Reading a minibinder's interface with ubiquitin-related modifier 1

The starting design is a 75-residue minibinder that lays its second and fourth helices against fungal ubiquitin-related modifier 1. All structures and binding changes here are computational predictions, unconfirmed by measurement.

Target sequence: MSTISLKIEFGGGLELLFANQRSYSLSIPAIVPTNNRTTPTPPPTPDQPQEPVETKPADVTYLIHHMRDHLLKEREELFIEDDTVRPGILVLINDVDWELEGEGEYVLKDGDEVVFISTLHGG

Starting design: MSAKERAELVLKYIKEDERLARAYEKHMEKLGGISEEELLKIFEEELKKVPEEELGAMLVLMLFLMARYIEENVQ

The predicted pose of the binder on its target:
Amino acid sequence: MSTISLKIEFGGGLELLFANQRSYSLSIPAIVPTNNRTTPTPPPTPDQPQEPVETKPADVTYLIHHMRDHLLKEREELFIEDDTVRPGILVLINDVDWELEGEGEYVLKDGDEVVFISTLHGG
Amino acid sequence: MSAKERAELVLKYIKEDERLARAYEKHMEKLGGISEEELLKIFEEELKKVPEEELGAMLVLMLFLMARYIEENVQ
């Protein structure tokens, strides 16, 4: 199982939601479920047999789910809306606005730097 | 403060933050030929709508609008 290493940074007060830590070094799997599940699949049961699991290269949508599930300490609604970042949060991938890189569908590469900046006042 | 002066102040603060300055430079490269003066005129009216005490929101807005402009006009 291969992993990729990422540098995650926060600004504009968003770090308050992540234990006041402005920078994280994070390792995630290079290949992830297409449903973005970041937690182990429950064992199959007669009512829920194990389904075939489709996978994809890890993308920013998976990263956002991982951050929600494993790093976020409080107030999820200030970070995530509708399975993506809250409107008004600036996302930079290697210094480029993620809107120009495919947003949540950007395939992460080892060593990528992803920055999240918010005013927490909206905007 | 006039909208022009606010736009200029926002750009100044973007350039003073190392991370934001790098983003700004990369976006200006992608804009390929628009001047800072032209950029500031485009964003003047939008930046005017943000209260002065919300400077952080104005910085984010300017970078969002640059990306939107690139997407609509360059790519």

Residues numbered above 75 are the target's, and the rest are the binder's unless stated. Helix 2 covers Leu92, Val96 and Val115 and forms salt bridges with the target's Glu9 and Asp95. Helix 4 gathers around Leu90 and reaches Glu99, Leu100 and Thr119. Each mutant is built from, and compared with, the best design so far.

What does K26H/K30N/A67V do to complex formation? Lys26 hydrogen-bonds to the Asn94 backbone, both lysines touch Val96, and Ala67 sits against Asp97 and Leu100. Complex formation is predicted to be strongly disfavoured. No reliable pose emerges, but branched valine may crowd the space alanine occupies.

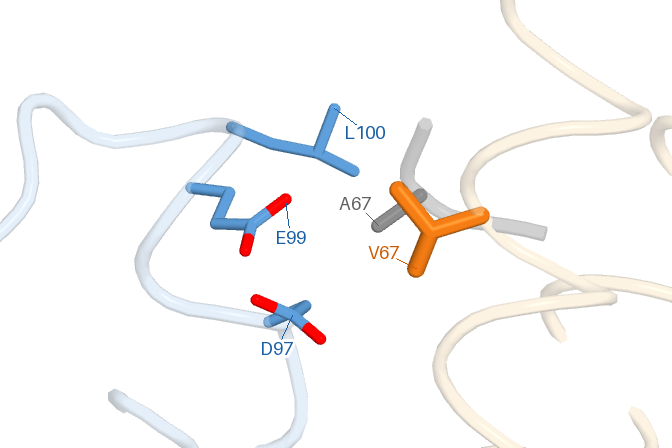
A67V beside Asp97, Glu99 and Leu100, with the old side chain gray, the new one orange and target residues blue. Dashes in these pictures mark polar contacts in a single prediction; the text follows the consensus of the predictions, so the two can differ.

Could F64Y/Q75R cost the binder some grip? Phe64 lies across Gly88, Ile89 and Leu90, while Gln75 has no lasting contact. Yes, the predicted grip loosens. The pose is uncertain, though tyrosine's hydroxyl may be awkward to accommodate on this largely nonpolar patch.

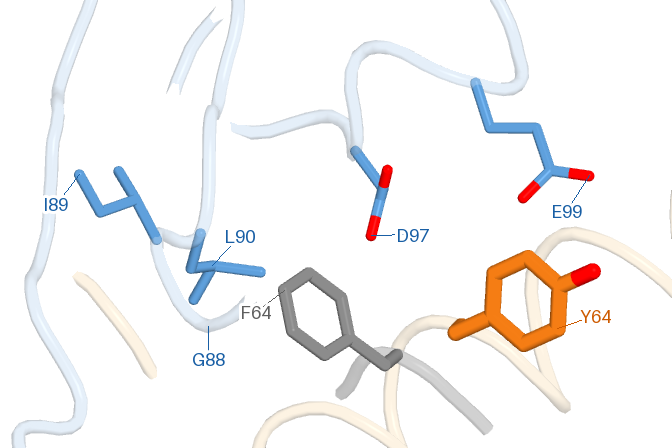
F64Y with Gly88, Ile89 and Leu90.

Is there any binding benefit from R22K/E71D? Arg22 forms a salt bridge with Asp95, and Glu71 sits against the similarly charged Glu99. None: it is a large predicted liability. Without a dependable pose the cause is unclear, but aspartate keeps the negative charge at position 71.

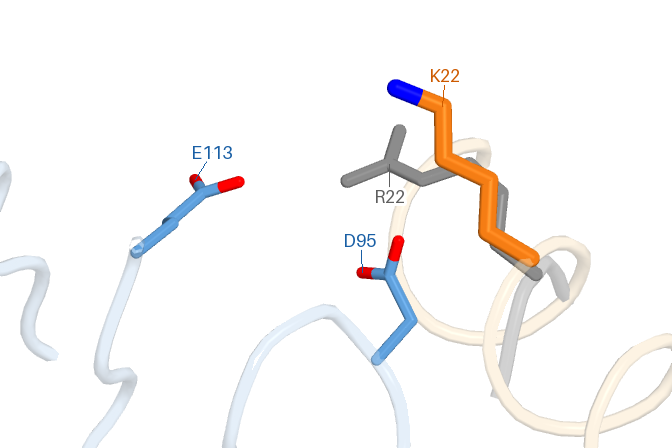
R22K with Asp95 and Glu113.

How does K26L/A67W affect complex formation? Lys26 holds the loop from Asn94 to Val96, and Ala67 meets Asp97 and Leu100. The complex is predicted to be much less favoured, with no clear placement. Leucine's side chain cannot hydrogen-bond, and tryptophan is probably too bulky.

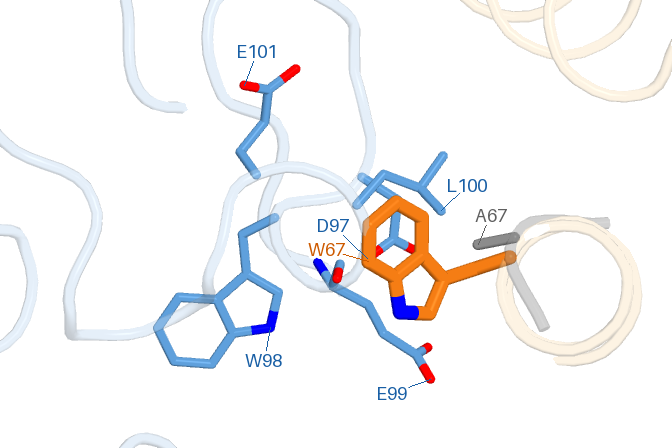
A67W laid onto the earlier pose, near Asp97, Trp98 and Leu100.

Could R19H/E71K weaken the grip? Arg19 pairs with the target's Glu9 and touches Val115, while Glu71 faces Glu99. No, the modelled grip tightens, and both mutations carry forward. His19 hydrogen-bonds to that same Glu9 and keeps Val115, Lys71 rests on Glu99, and Leu20 gains contact with Ile117. Relief of charge repulsion is a plausible reason, though either mutation could contribute.

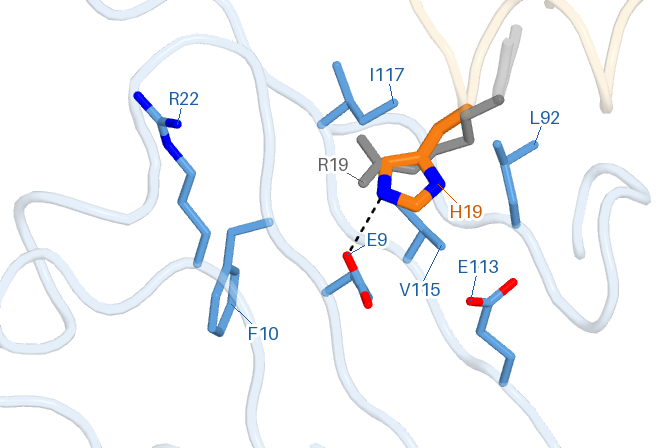
R19H with the target's Glu9, Val115 and Ile117.

Does G56R/V60T bring any benefit? Gly56 grazes Thr119, and Val60 rests on Leu90. Neither benefit nor harm is predicted, so the pair is left behind. Arg56 finds no stable partner, while Thr60 touches Leu90 and Thr119, perhaps because threonine is shaped much like valine.

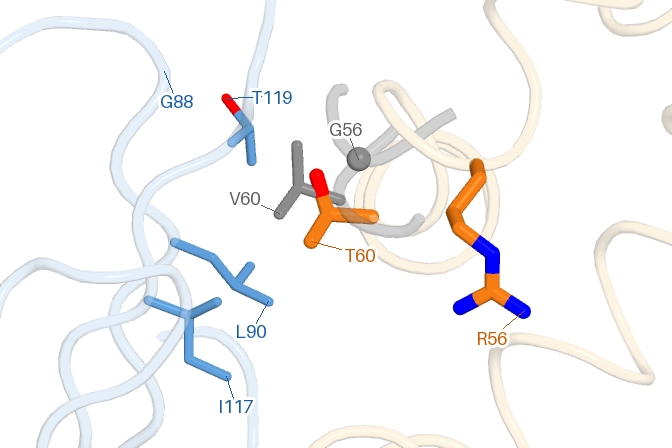
V60T and G56R with Leu90, Ile117 and Thr119.

What happens to complex formation with H27Y/A67F? His27 touches Val96 and hydrogen-bonds to the Asp97 backbone, and Ala67 contacts Asp97 and Leu100. Formation is predicted to be heavily disfavoured. No convincing pose remains, possibly because two larger rings cannot fit around Asp97.

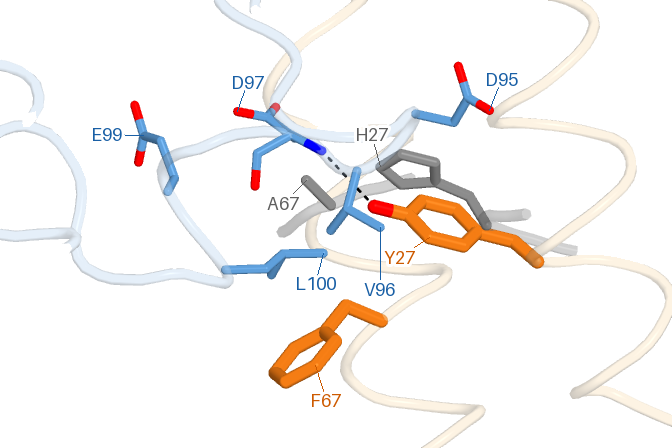
H27Y and A67F with Val96, Asp97 and Leu100.

Could G56P/L63V loosen the binder's hold? Gly56 only brushes Thr119, and Leu63 leans on Leu90. No, the predicted hold tightens greatly, making this the best design so far. Val63 keeps Leu90, Pro56 has no regular contact, and Lys26 loses Asp95. These contacts do not explain the gain, although proline may stiffen the early part of helix 4.

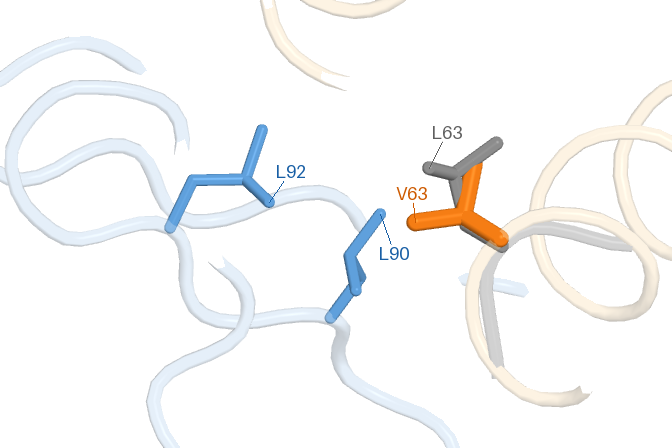
L63V with Leu90 and Leu92.

Is anything gained from R22K/A23K? Arg22 now bridges to both Asp95 and Glu113, and Ala23 sits on Leu92. Nothing: predicted binding suffers badly. The pose is unresolved, but a long, charged lysine probably fits poorly where a methyl group meets leucine.

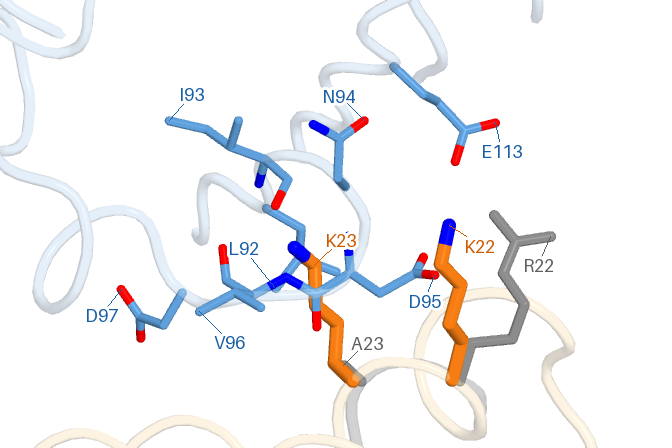
A23K and R22K laid onto the earlier pose, near Leu92, Asp95 and Glu113.

How does the complex fare with A23H/V63I? Ala23 touches Leu92, and Val63 touches Leu90. Its formation is predicted to be strongly disfavoured, with no trustworthy pose. Both mutations add bulk against the same strand, so crowding is plausible.

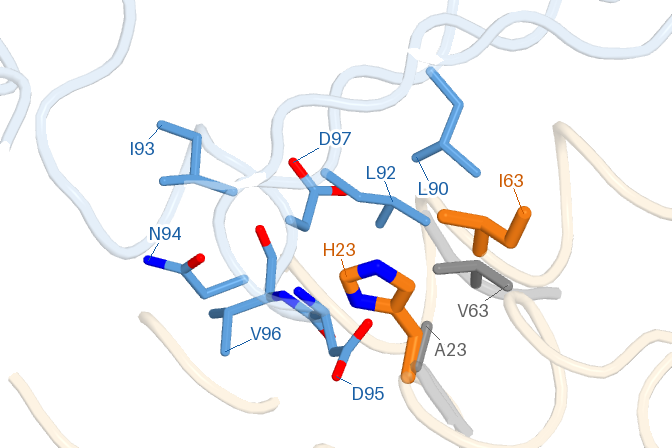
A23H and V63I laid onto the earlier pose, near Leu90 and Leu92.

Could R22L/F64N cost some grip? Arg22 pairs with Asp95 and Glu113, while Phe64 covers Gly88 and Leu90. No, the computed grip stays about as before, and neither mutation is kept. Leu22 still touches Asp95, Asn64 hydrogen-bonds to Asp97 and Glu99, and Lys71 trades a salt bridge with Glu99 for contact with Leu100. The new bonds may offset the losses.

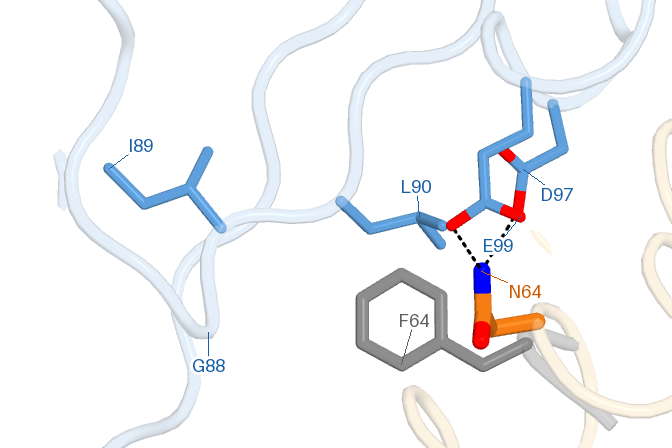
F64N with Leu90, Asp97 and Glu99.

Does binding benefit from A57L/K71H? Ala57 skims Thr119, and Lys71 forms a salt bridge with Glu99. No, this mutant is a major predicted liability. Leu57 still only skims Thr119, and His71 leaves Glu99 and scarcely reaches Leu100. Losing the positive charge beside that glutamate may be part of the cost.

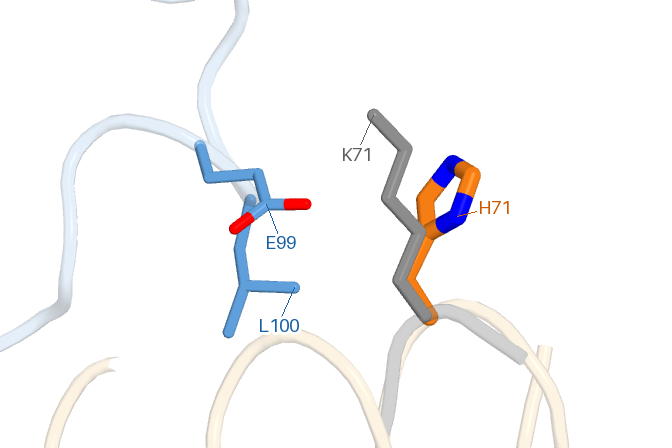
K71H with Glu99 and Leu100.

What does V60I/F64L mean for complex formation? Val60 touches Leu90 and Thr119, and Phe64 touches Gly88 and Leu90. Formation is predicted to be essentially unaffected, so the best design so far stands. Ile60 moves to Ile117 and Ser118 while Leu64 keeps Leu90, apparently an even exchange of packing.

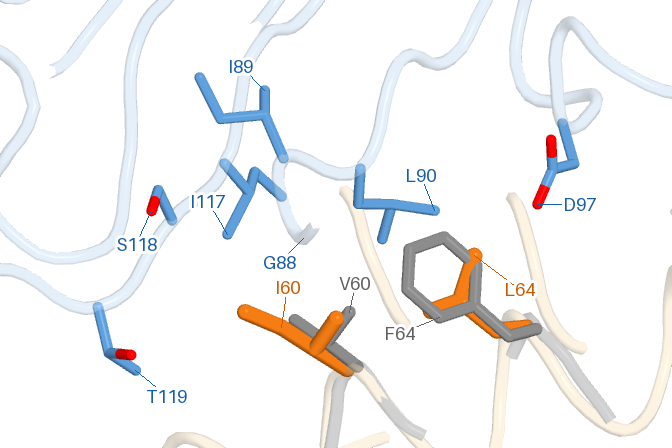
V60I and F64L with Leu90, Ile117 and Ser118.

Might H19R/P56H weaken the hold? His19 hydrogen-bonds to the target's Glu9, and Pro56 has no consistent partner. Yes, the predicted hold weakens. Arg19 bridges to the target's Glu9, Asp95 and Glu113, and His56 reaches the target's Gly12 and Ser118. However, Leu20 loses Ile117 and Arg22 loses its Glu113 bridge, so the new contacts may displace more useful ones.

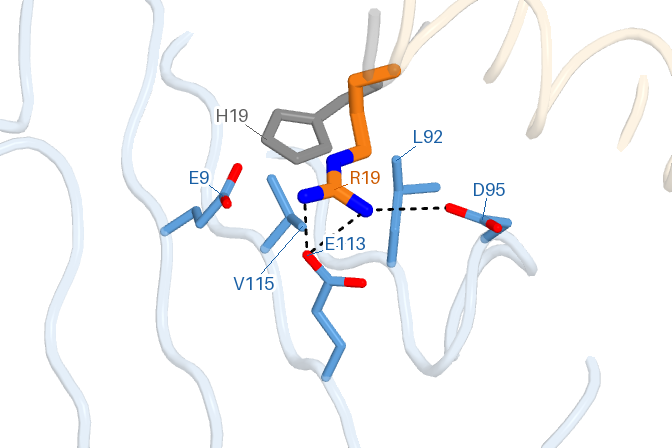
H19R with the target's Glu9, Asp95 and Glu113.

Is there an advantage to K26M/P56D? Lys26 hydrogen-bonds to the Asn94 backbone, while Pro56 makes no lasting contact. None: binding is predicted to be far worse. Met26 lies on Asp95 and Val96 without that bond, and Asp56 just grazes Thr119. The lost bond, the lost proline or added negative charge near an acidic surface could each matter.

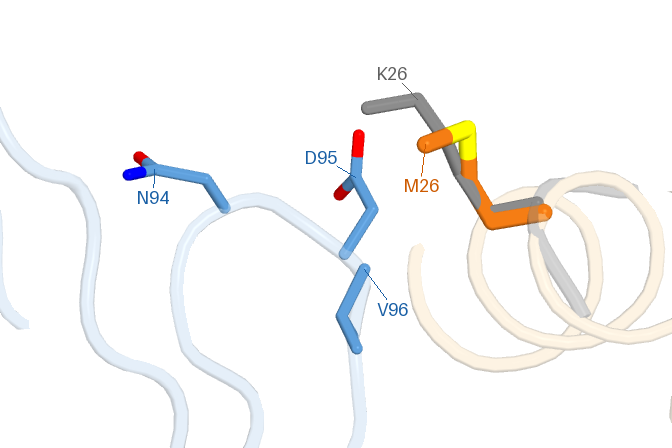
K26M with Asn94, Asp95 and Val96.

How does L59P/V60I/F64M change complex formation? Leu59 has no regular contact, Val60 meets Leu90 and Thr119, and Phe64 covers Gly88 and Leu90. Formation is predicted to be favoured, and all three mutations carry forward. Ile60 spans Leu90, Ile117 and Thr119, Met64 keeps Leu90, Leu61 gains Thr119, and Lys26 regains Asp95. Proline usually disrupts helices, but here it may help helix 4 settle against the target.

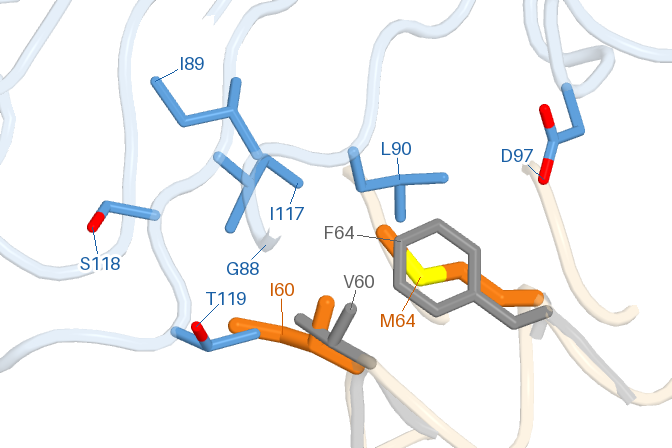
V60I and F64M with Leu90, Ile117 and Thr119.

Could H19R/I70V reduce the grip? His19 contacts the target's Glu9 and Val115, and Ile70 rests on Leu100. Yes, the modelled grip loosens sharply. Arg19 bonds to the target's Glu9 and Phe10 backbone but approaches the target's own Arg22, suggesting repulsion. The smaller Val70 still touches Leu100, perhaps less fully.

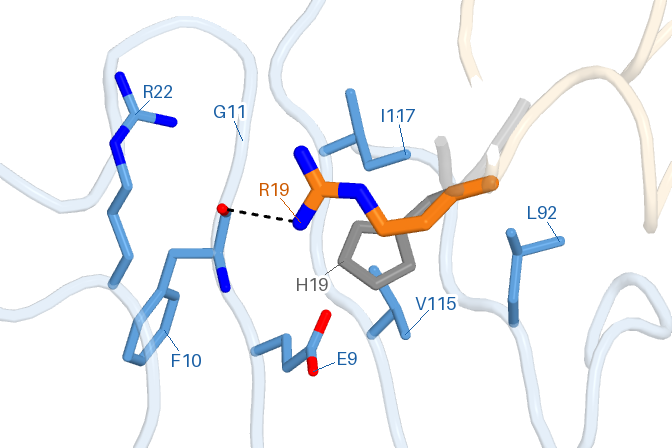
H19R with the target's Glu9, Phe10 and Arg22.

Does any benefit come from L61Q/M64Y/K71N? Leu61 touches Thr119, Met64 touches Leu90, and Lys71 touches Glu99. No, it is a predicted liability. Asn71 hydrogen-bonds to Glu99, but Gln61 disengages, Tyr64 makes only glancing contacts, and Ile60 swaps Thr119 for Ser118. Poorer nonpolar packing probably outweighs the new bond.

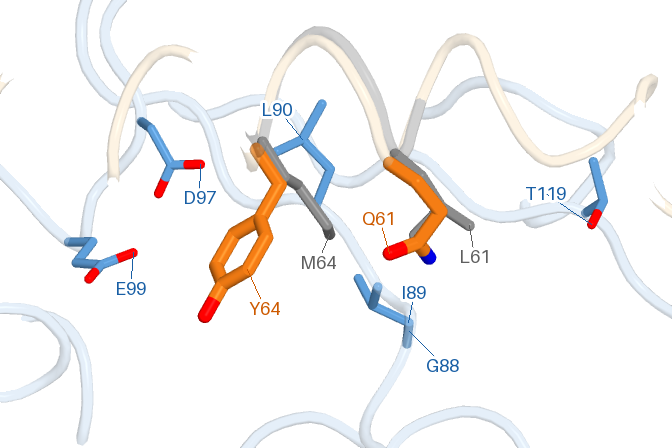
M64Y and L61Q with Leu90, Glu99 and Thr119.

What does H19K/A23N do to the complex? His19 hydrogen-bonds to the target's Glu9, and Ala23 lies against Leu92. Its formation is predicted to be greatly disfavoured. Lys19 forms a salt bridge with that Glu9 and Asn23 bonds to the Asp95 backbone, but the binder shifts and Leu61 loses Thr119. Extra bulk at position 23 may push it out of place.

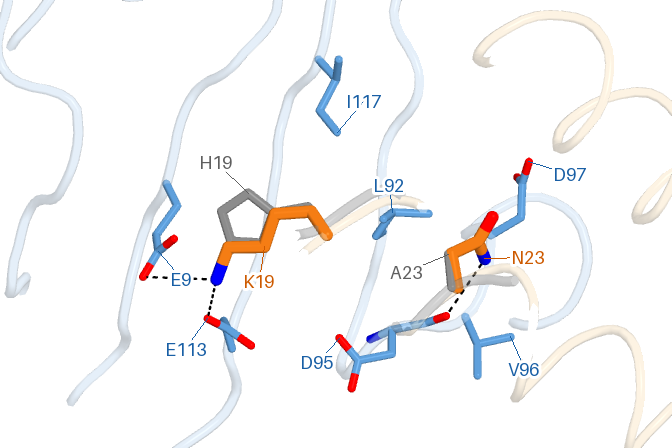
H19K and A23N with the target's Glu9, Leu92 and Asp95.

The best design overall is R19H/G56P/L59P/V60I/L63V/F64M/E71K, which has a confidently modelled interface and is predicted to bind far better than the start.

Its sequence: MSAKERAELVLKYIKEDEHLARAYEKHMEKLGGISEEELLKIFEEELKKVPEEELPAMPILMVMLMARYIKENVQ

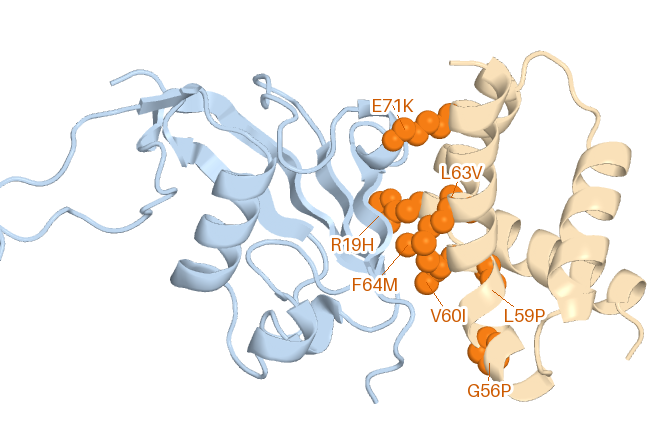
The final complex, with the target pale blue, the binder pale orange and side chains that differ from the start as orange spheres.

Against this target, the predictions favour a nonpolar centre with polar edges. Ile60, Val63 and Met64 surround Leu90, supported by Leu20 on Ile117, Leu61 on Thr119 and Ile70 on Leu100. Lys26, His27 and Lys30 line the loop around Val96. Histidine at 19 suits the target's Glu9, Arg22 pairs with Asp95 and Glu113, and the positive Arg68 and Lys71 face Glu99. Prolines at 56 and 59 accompany predicted gains without steady contacts of their own.

Because mutations always come in groups here, single-position preferences remain inferences. Still, the predictions favour keeping alanine at 23 and 67, since every mutant enlarging either fares far worse. They also argue against arginine or lysine at 19, replacing Lys26, tyrosine at 64 and an acidic side chain at 71.